# A nanobody against bacterial ribonuclease HII

The target is a bacterial ribonuclease HII, an enzyme that cleaves RNA in RNA–DNA hybrids.

Target sequence: MKVIEQLLIQSGISPIAGVDEAGRGACAGPLVIAAVVLKDPFAPELAPVRDSKEISEGKREEVFELIESIASSISVVIVPAEEVDARGVHAANLDGMRRAVNGLDVIPAYVLTDGYAIEGLGLPNLAVWKGDQVVVSISAASVIAKVTRDRIMRQMDTEFPLYGFAGHKGYITAAHTQALNEHGPCAQHRQSFSNVAALIHKQ

Starting nanobody: QVQLVETGGGLVQPGGSLRLSCTASGFTISNYMMTWYRQAPGKQRELVAVIFRRPSITNYTDSVRGRFTISRDNTKNMVYLQMNSLKPEDTAVYYCNVAGSTSWGQGTQVTVSS

The starting design lies across target helices and an adjoining strand. Its CDR2 sets Phe52 against target Phe64, Glu68, Val76 and Ile144, wraps Arg53 and Arg54 around Glu68, and meets the strand through Ile57 and Asn59. Met33, in CDR1, rests on target Thr148 and Arg151. The CDR3 backbone hydrogen-bonds to target Gln155, as does framework Tyr37, and framework Arg45 forms a salt bridge with target Glu159.

All structures and binding effects here are predicted rather than measured, and may be mistaken. Numbering runs sequentially along each chain, not by an antibody scheme. Each round mutates the working design, meaning the best nanobody so far, and is compared with it.

## Round 1: M33L/N59I

M33L/N59I scores far below the starting design, and no reliable binding pose emerges. Branched leucine may fit target Thr148 and Arg151 less well than flexible methionine. Isoleucine replaces an asparagine that hydrogen-bonds to the backbone of target Val76 and touches Ile78. Either mutation could be responsible.

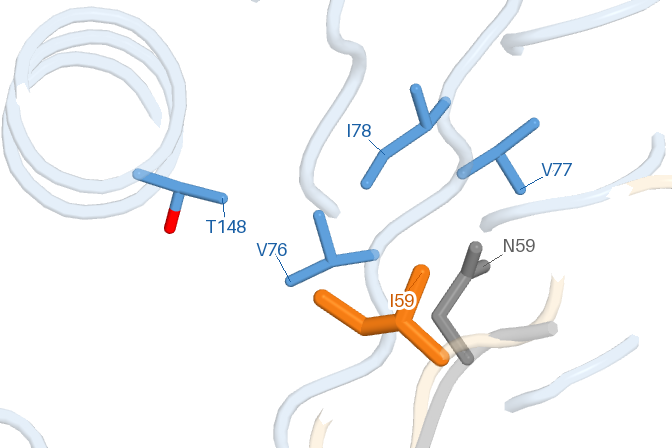
N59I near target Val76, Ile78 and Thr148, with the old side chain gray, the new one orange and target residues blue. These views use one predicted model apiece and draw its polar contacts as dashes; the text follows the consensus of the predictions, so the two can differ.

## Round 2: F52V/G100S

F52V/G100S is strongly disfavored by the calculation and has no dependable pose. Valine is probably too short to fill the ring's place beside target Phe64 and Val76. Serine adds a side chain where the CDR3 backbone bonds to target Gln155, possibly disturbing that loop.

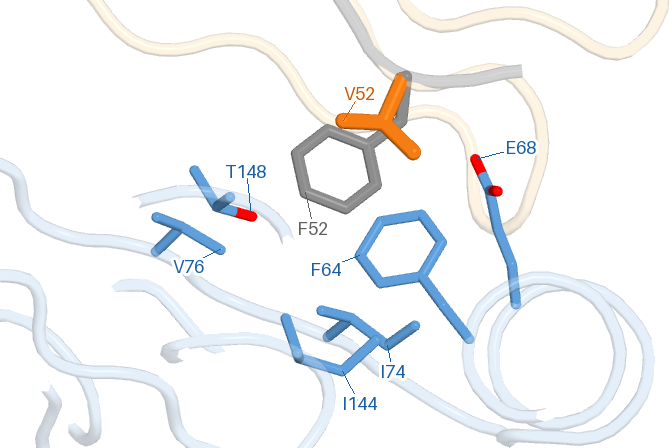
F52V, overlaid on the earlier pose, near target Phe64, Glu68, Val76 and Ile144.

## Round 3: N59R/G100D/T102A

The prediction for N59R/G100D/T102A is greatly diminished binding, with the nanobody's placement uncertain. Long, charged arginine replaces the asparagine at the target strand, aspartate brings charge near target Gln155, and alanine trims the side chain that touches target Thr158. Their effects cannot be separated.

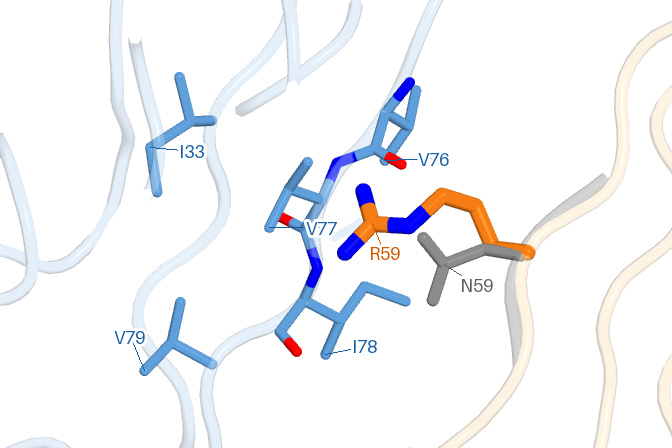
N59R, overlaid on the earlier pose, near target Val76, Val77 and Ile78.

## Round 4: N59S

N59S is expected to enhance affinity and becomes the working design. Serine keeps the hydrogen bond to the target Val76 backbone but gives up contact with Ile78, which binder Leu47 now touches. Binder Met33 trades target Arg151 for Phe64. A small polar side chain seems sufficient here, though the contacts do not clearly explain the gain.

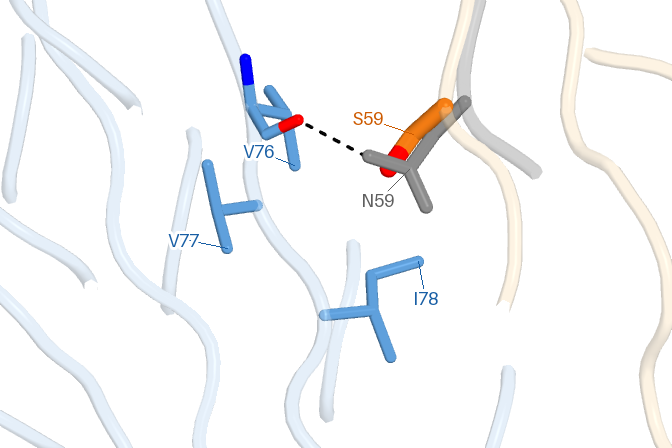
N59S beside target Val76, Val77 and Ile78.

## Round 5: N97G/A99G/G100A

N97G/A99G/G100A scores far below the working design, without a trustworthy pose. In CDR3, Asn97 only grazes target Gln155, Ala99 leans on target Arg151, and Gly100 bonds to Gln155 through its backbone. Moving the glycines may change the loop's shape and flexibility enough to upset its bonding.

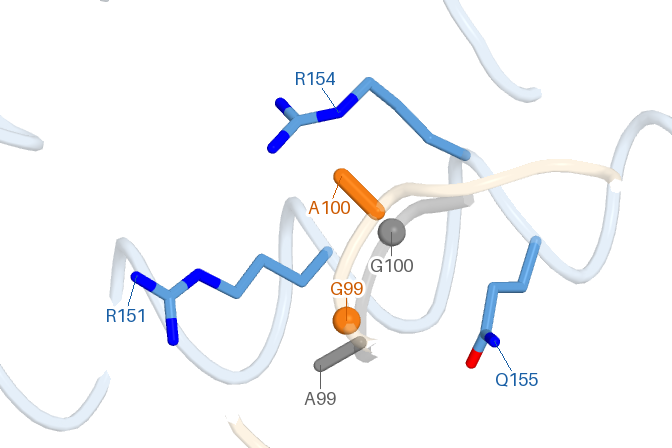
G100A and A99G near target Arg151, Arg154 and Gln155.

## Round 6: V50I/F52Y/I57V

V50I/F52Y/I57V is predicted to boost binding, and all three mutations carry forward. Tyr52 keeps the ring against target Phe64 and Val76, loses Glu68 and Ile144, and adds a hydrogen bond to Thr148. Ile50 rests on target Ile78, which valine only brushed, while Val57 still touches target Ile74.

Elsewhere, binder Met33 returns from target Phe64 to Arg151, and binder Arg53 gains a salt bridge to target Glu65. Binder Leu47 loses target Ile78, and binder Arg54 its bond to the target Glu68 backbone. The tyrosine hydroxyl is an appealing explanation, but it is not tested alone.

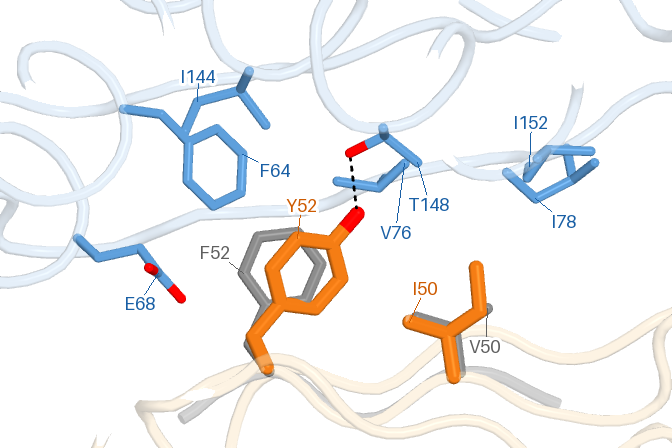
F52Y and V50I among target Phe64, Val76, Ile78 and Thr148.

## Round 7: I29L/S59N

The calculation favors I29L/S59N, so the working design takes both mutations. Asn59 retains the bond to target Val76 and recovers Ile78, from which binder Ile50 withdraws. Binder Arg54 regains the target Glu68 backbone, while binder Asp62 loses a salt bridge to target Arg99.

Neither residue at position 29 makes lasting contact with the target, so any effect there is presumably indirect. Since this round reverses N59S, the choice between serine and asparagine may depend on the surrounding residues.

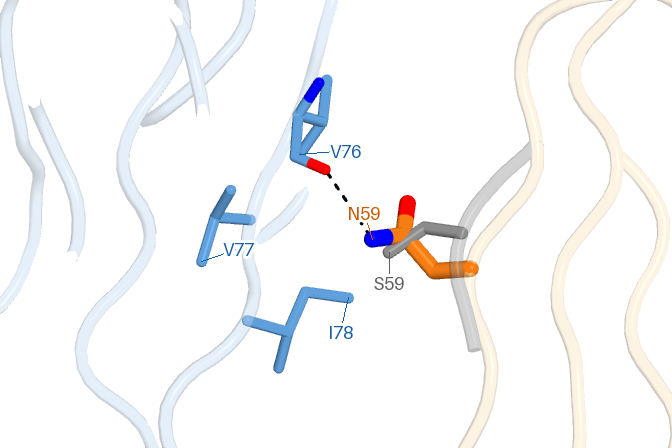
S59N beside target Val76, Val77 and Ile78.

## Round 8: Y52S/R53A/S101F

Y52S/R53A/S101F is expected to reduce affinity sharply, and its pose is unresolved. Serine removes the ring from target Phe64 and Val76, and alanine removes most of the side chain lying against target Glu68. Phenylalanine adds bulk where CDR3 bonds to target Gln155. Any of these could matter.

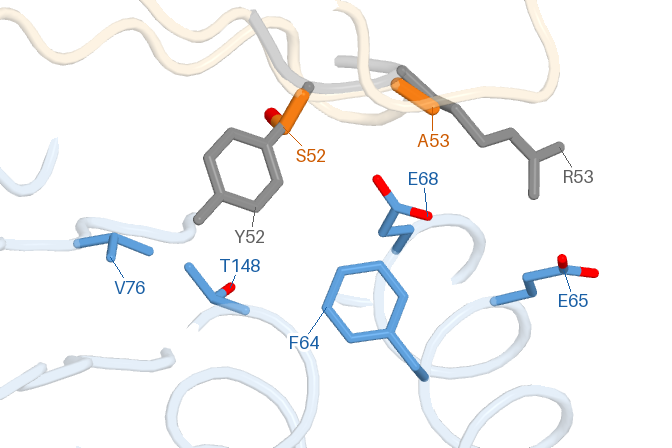
Y52S and R53A, overlaid on the earlier pose, near target Phe64, Glu68 and Thr148.

## Round 9: I50F/A99Y/T102I

With I50F/A99Y/T102I, the nanobody scores far below the working design and finds no convincing pose. Ile50 only skims target Ile78 and Ile152, Ala99 sits against target Arg151, and Thr102 against target Thr158. Every replacement is larger, so crowding is a plausible cause.

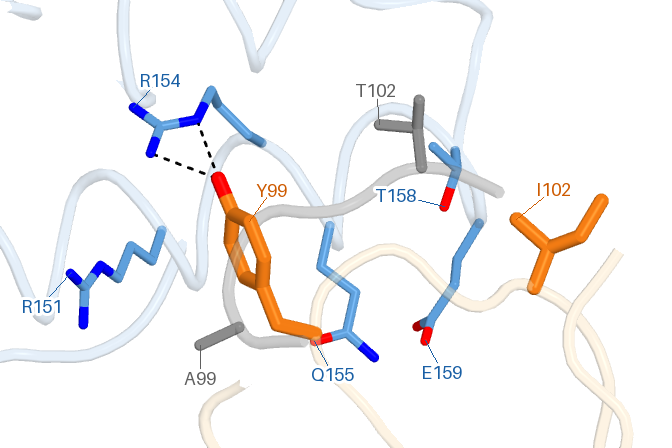
A99Y and T102I near target Arg151, Gln155 and Thr158.

## Round 10: V57E

V57E is predicted to diminish binding severely, leaving no credible pose. Valine makes a nonpolar contact with Ile74 on the target strand. Glutamate puts a charge in its place, probably paying to shed water without finding a compensating partner.

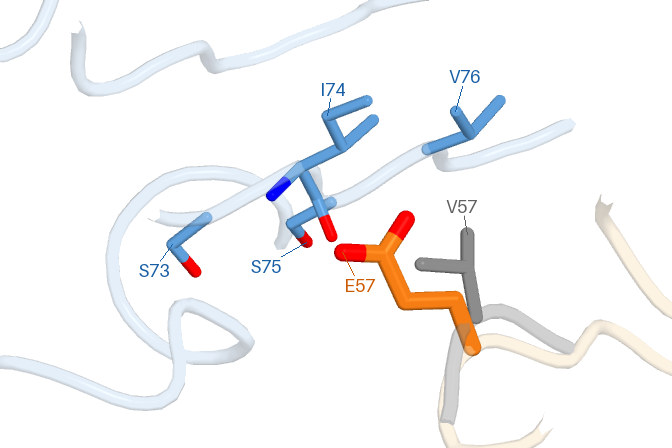
V57E, overlaid on the earlier pose, near target Ser73, Ile74 and Val76.

## Round 11: Y52P

Y52P is heavily disfavored by the calculation, which cannot settle on a pose. Proline can neither supply the aromatic surface for target Phe64 and Val76 nor hydrogen-bond to Thr148 as tyrosine does. It also constrains the backbone and may distort CDR2.

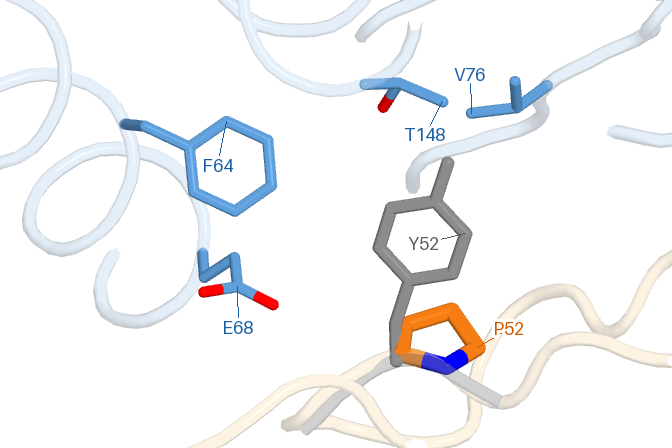
Y52P, overlaid on the earlier pose, near target Phe64, Val76 and Thr148.

## Round 12: M33F/R53K

For M33F/R53K, a large reduction in affinity is expected, and the pose is unreliable. Met33 in the working design fits among target Phe64, Thr148 and Arg151, a space that may not suit a rigid ring. Lysine preserves the positive charge near target Glu68 and looks the milder mutation, though this pair cannot establish that.

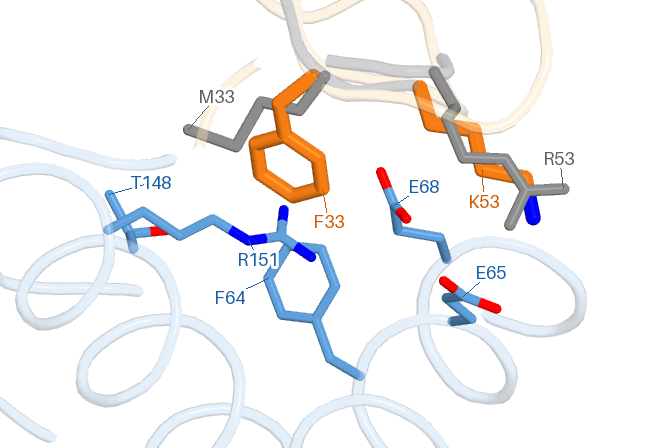
M33F and R53K, overlaid on the earlier pose, near target Phe64, Glu68, Thr148 and Arg151.

## Round 13: R53K/V57W

R53K/V57W scores below the working design. Lys53 keeps arginine's contacts with target Glu68, which points toward Phe33 as the larger problem in round 12. Trp57 spreads beyond target Ile74 to Glu68, Ala71 and Ser73, and hydrogen-bonds to Asp105.

Binder Arg54, however, stops resting on target Glu68 and swaps its bond to the Ser72 backbone for one to Ser69. The tryptophan may be gaining its contacts at this neighbor's expense.

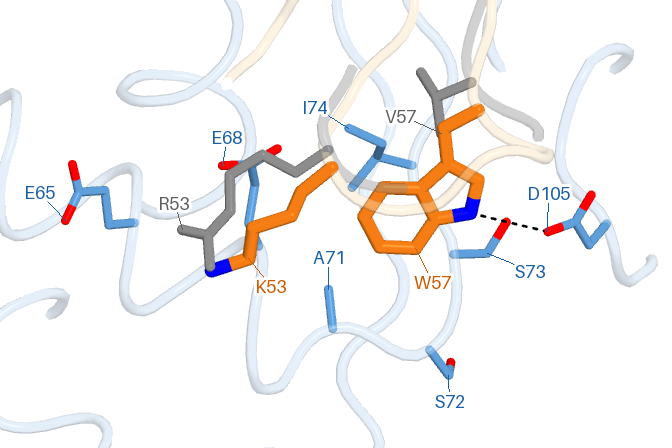
V57W and R53K near target Glu68, Ala71, Ile74 and Asp105.

## Round 14: I50V/Y52F/V57I

The calculation strongly disfavors I50V/Y52F/V57I, which undoes round 6. Phe52 regains target Glu68 and Ile144 but cannot hydrogen-bond to Thr148. Val50 grazes target Ile78, and Ile57 still meets target Ile74. The lost hydrogen bond is the clearest difference, although the result supports only the three residues as a set.

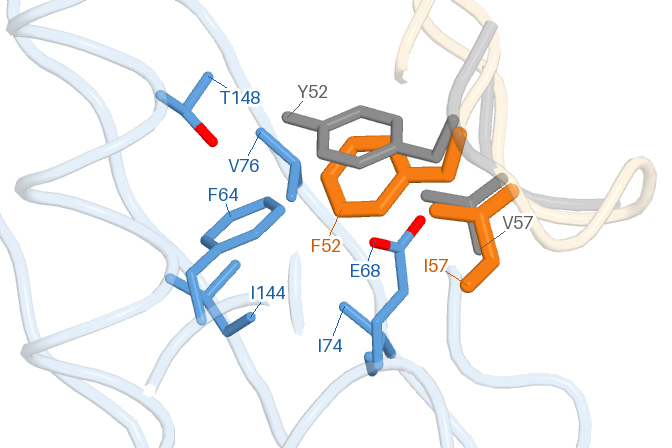
Y52F and V57I near target Phe64, Ile74, Val76 and Thr148.

## Round 15: M33I/T35S/Y52W

M33I/T35S/Y52W falls far below the working design in score, with no well-defined pose. Positions 33 and 52 both touch target Phe64 and Thr148, so a branched isoleucine and a larger ring reshape the same patch together. Thr35 has only a glancing contact with target Gln155, making serine a less obvious suspect.

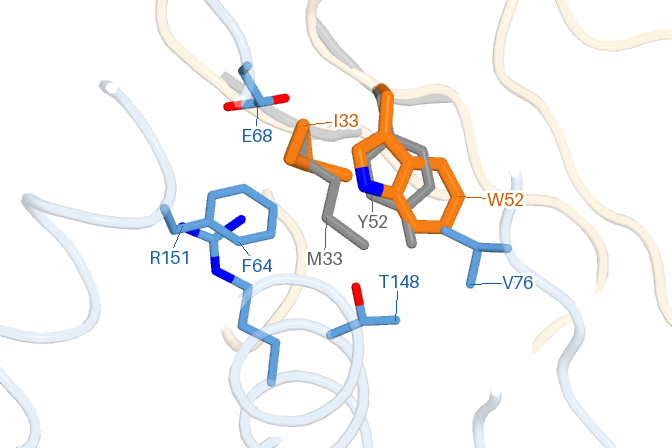
Y52W and M33I, overlaid on the earlier pose, near target Phe64, Thr148 and Arg151.

## Round 16: T35H/R54Y

T35H/R54Y is predicted to diminish binding greatly, and the docking becomes uncertain. Arg54 hydrogen-bonds to the backbone of target Glu68, Ala71 and Ser72, where a helix gives way to a loop. Tyrosine is unlikely to reproduce that network, and histidine may add crowding near target Gln155.

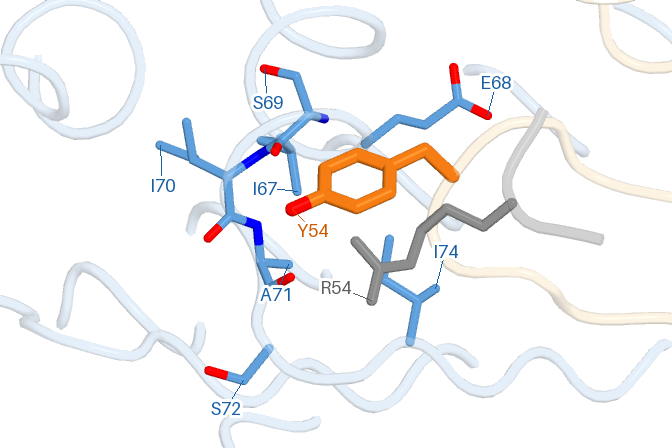
R54Y, overlaid on the earlier pose, near target Glu68, Ala71 and Ser72.

## Round 17: I50N/V57L

I50N/V57L is expected to reduce affinity substantially. Asn50 makes no persistent contact where isoleucine skimmed target Ile78 and Ile152, and Leu57 leaves target Ile74 for Glu68. Binder Tyr52 also picks up Glu68, but binder Leu47 and Asn59 lose target Ile152 and Ile78, respectively. The nanobody appears to loosen its hold on this nonpolar surface.

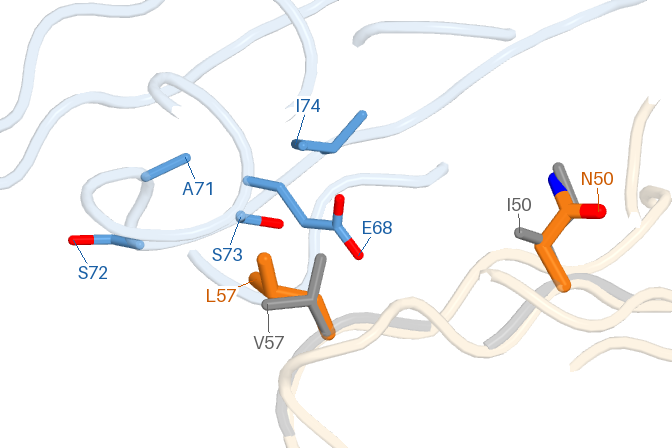
V57L and I50N, with the old binder overlaid on the new pose, near target Glu68, Ser73 and Ile74.

## Round 18: V57N

V57N scores far below the working design. Asparagine hydrogen-bonds to the backbone of target Ile74 but gives up valine's nonpolar contact with that residue. Binder Arg54 also stops resting on target Glu68 and loses its bond to that residue's backbone. The new hydrogen bond apparently does not repay these losses.

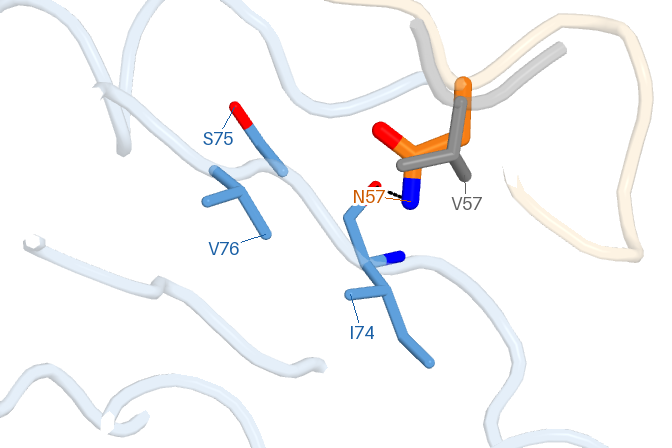
V57N beside target Ile74, Ser75 and Val76.

## The final design

The best design is the one from round 7, carrying I29L/V50I/F52Y/I57V relative to the start. It scores far above the starting nanobody, and its interface is predicted with confidence.

Final nanobody: QVQLVETGGGLVQPGGSLRLSCTASGFTLSNYMMTWYRQAPGKQRELVAIIYRRPSVTNYTDSVRGRFTISRDNTKNMVYLQMNSLKPEDTAVYYCNVAGSTSWGQGTQVTVSS

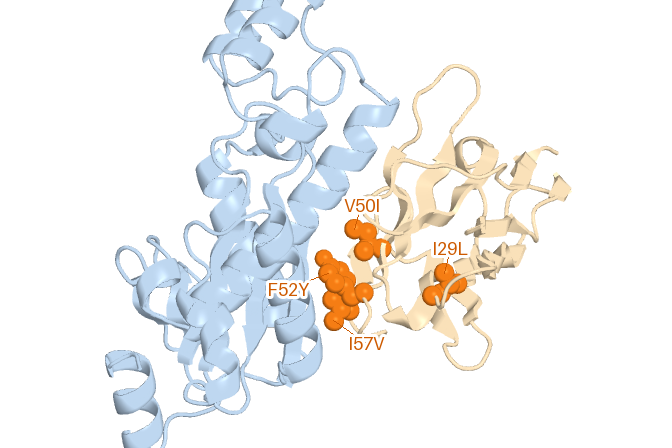
The final complex, with the target pale blue, the binder pale orange and side chains that differ from the start as orange spheres.

## What this target wants

In CDR2, the predictions favor tyrosine at binder position 52, lying against target Phe64 and Val76 and bonding to Thr148, together with Ile50 and Val57. Position 57 seems to need a compact nonpolar side chain against target Ile74. Position 59 suits a small polar residue that bonds to the target Val76 backbone. Arg54 ties down the target backbone around Ala71, while lysine can reproduce the contacts of Arg53 with target Glu68.

Elsewhere, the favored designs keep flexible Met33 near target Thr148 and Arg151, and small CDR3 residues whose backbone bonds to target Gln155. Framework Tyr37, Gln44, Arg45, Leu47 and Trp104 also contact the target from Ile152 to Phe160, but are never varied.

The clearest things to avoid, each disfavored as a single mutation, are proline at position 52 and glutamate or asparagine at 57. Replacing Met33, Arg54 or Gly100, or adding bulk to CDR3, also scores poorly, though only in combinations. Throughout, the predictions favor modest adjustments that preserve neighboring contacts, and an extra hydrogen bond or a bigger side chain does not by itself make a better design.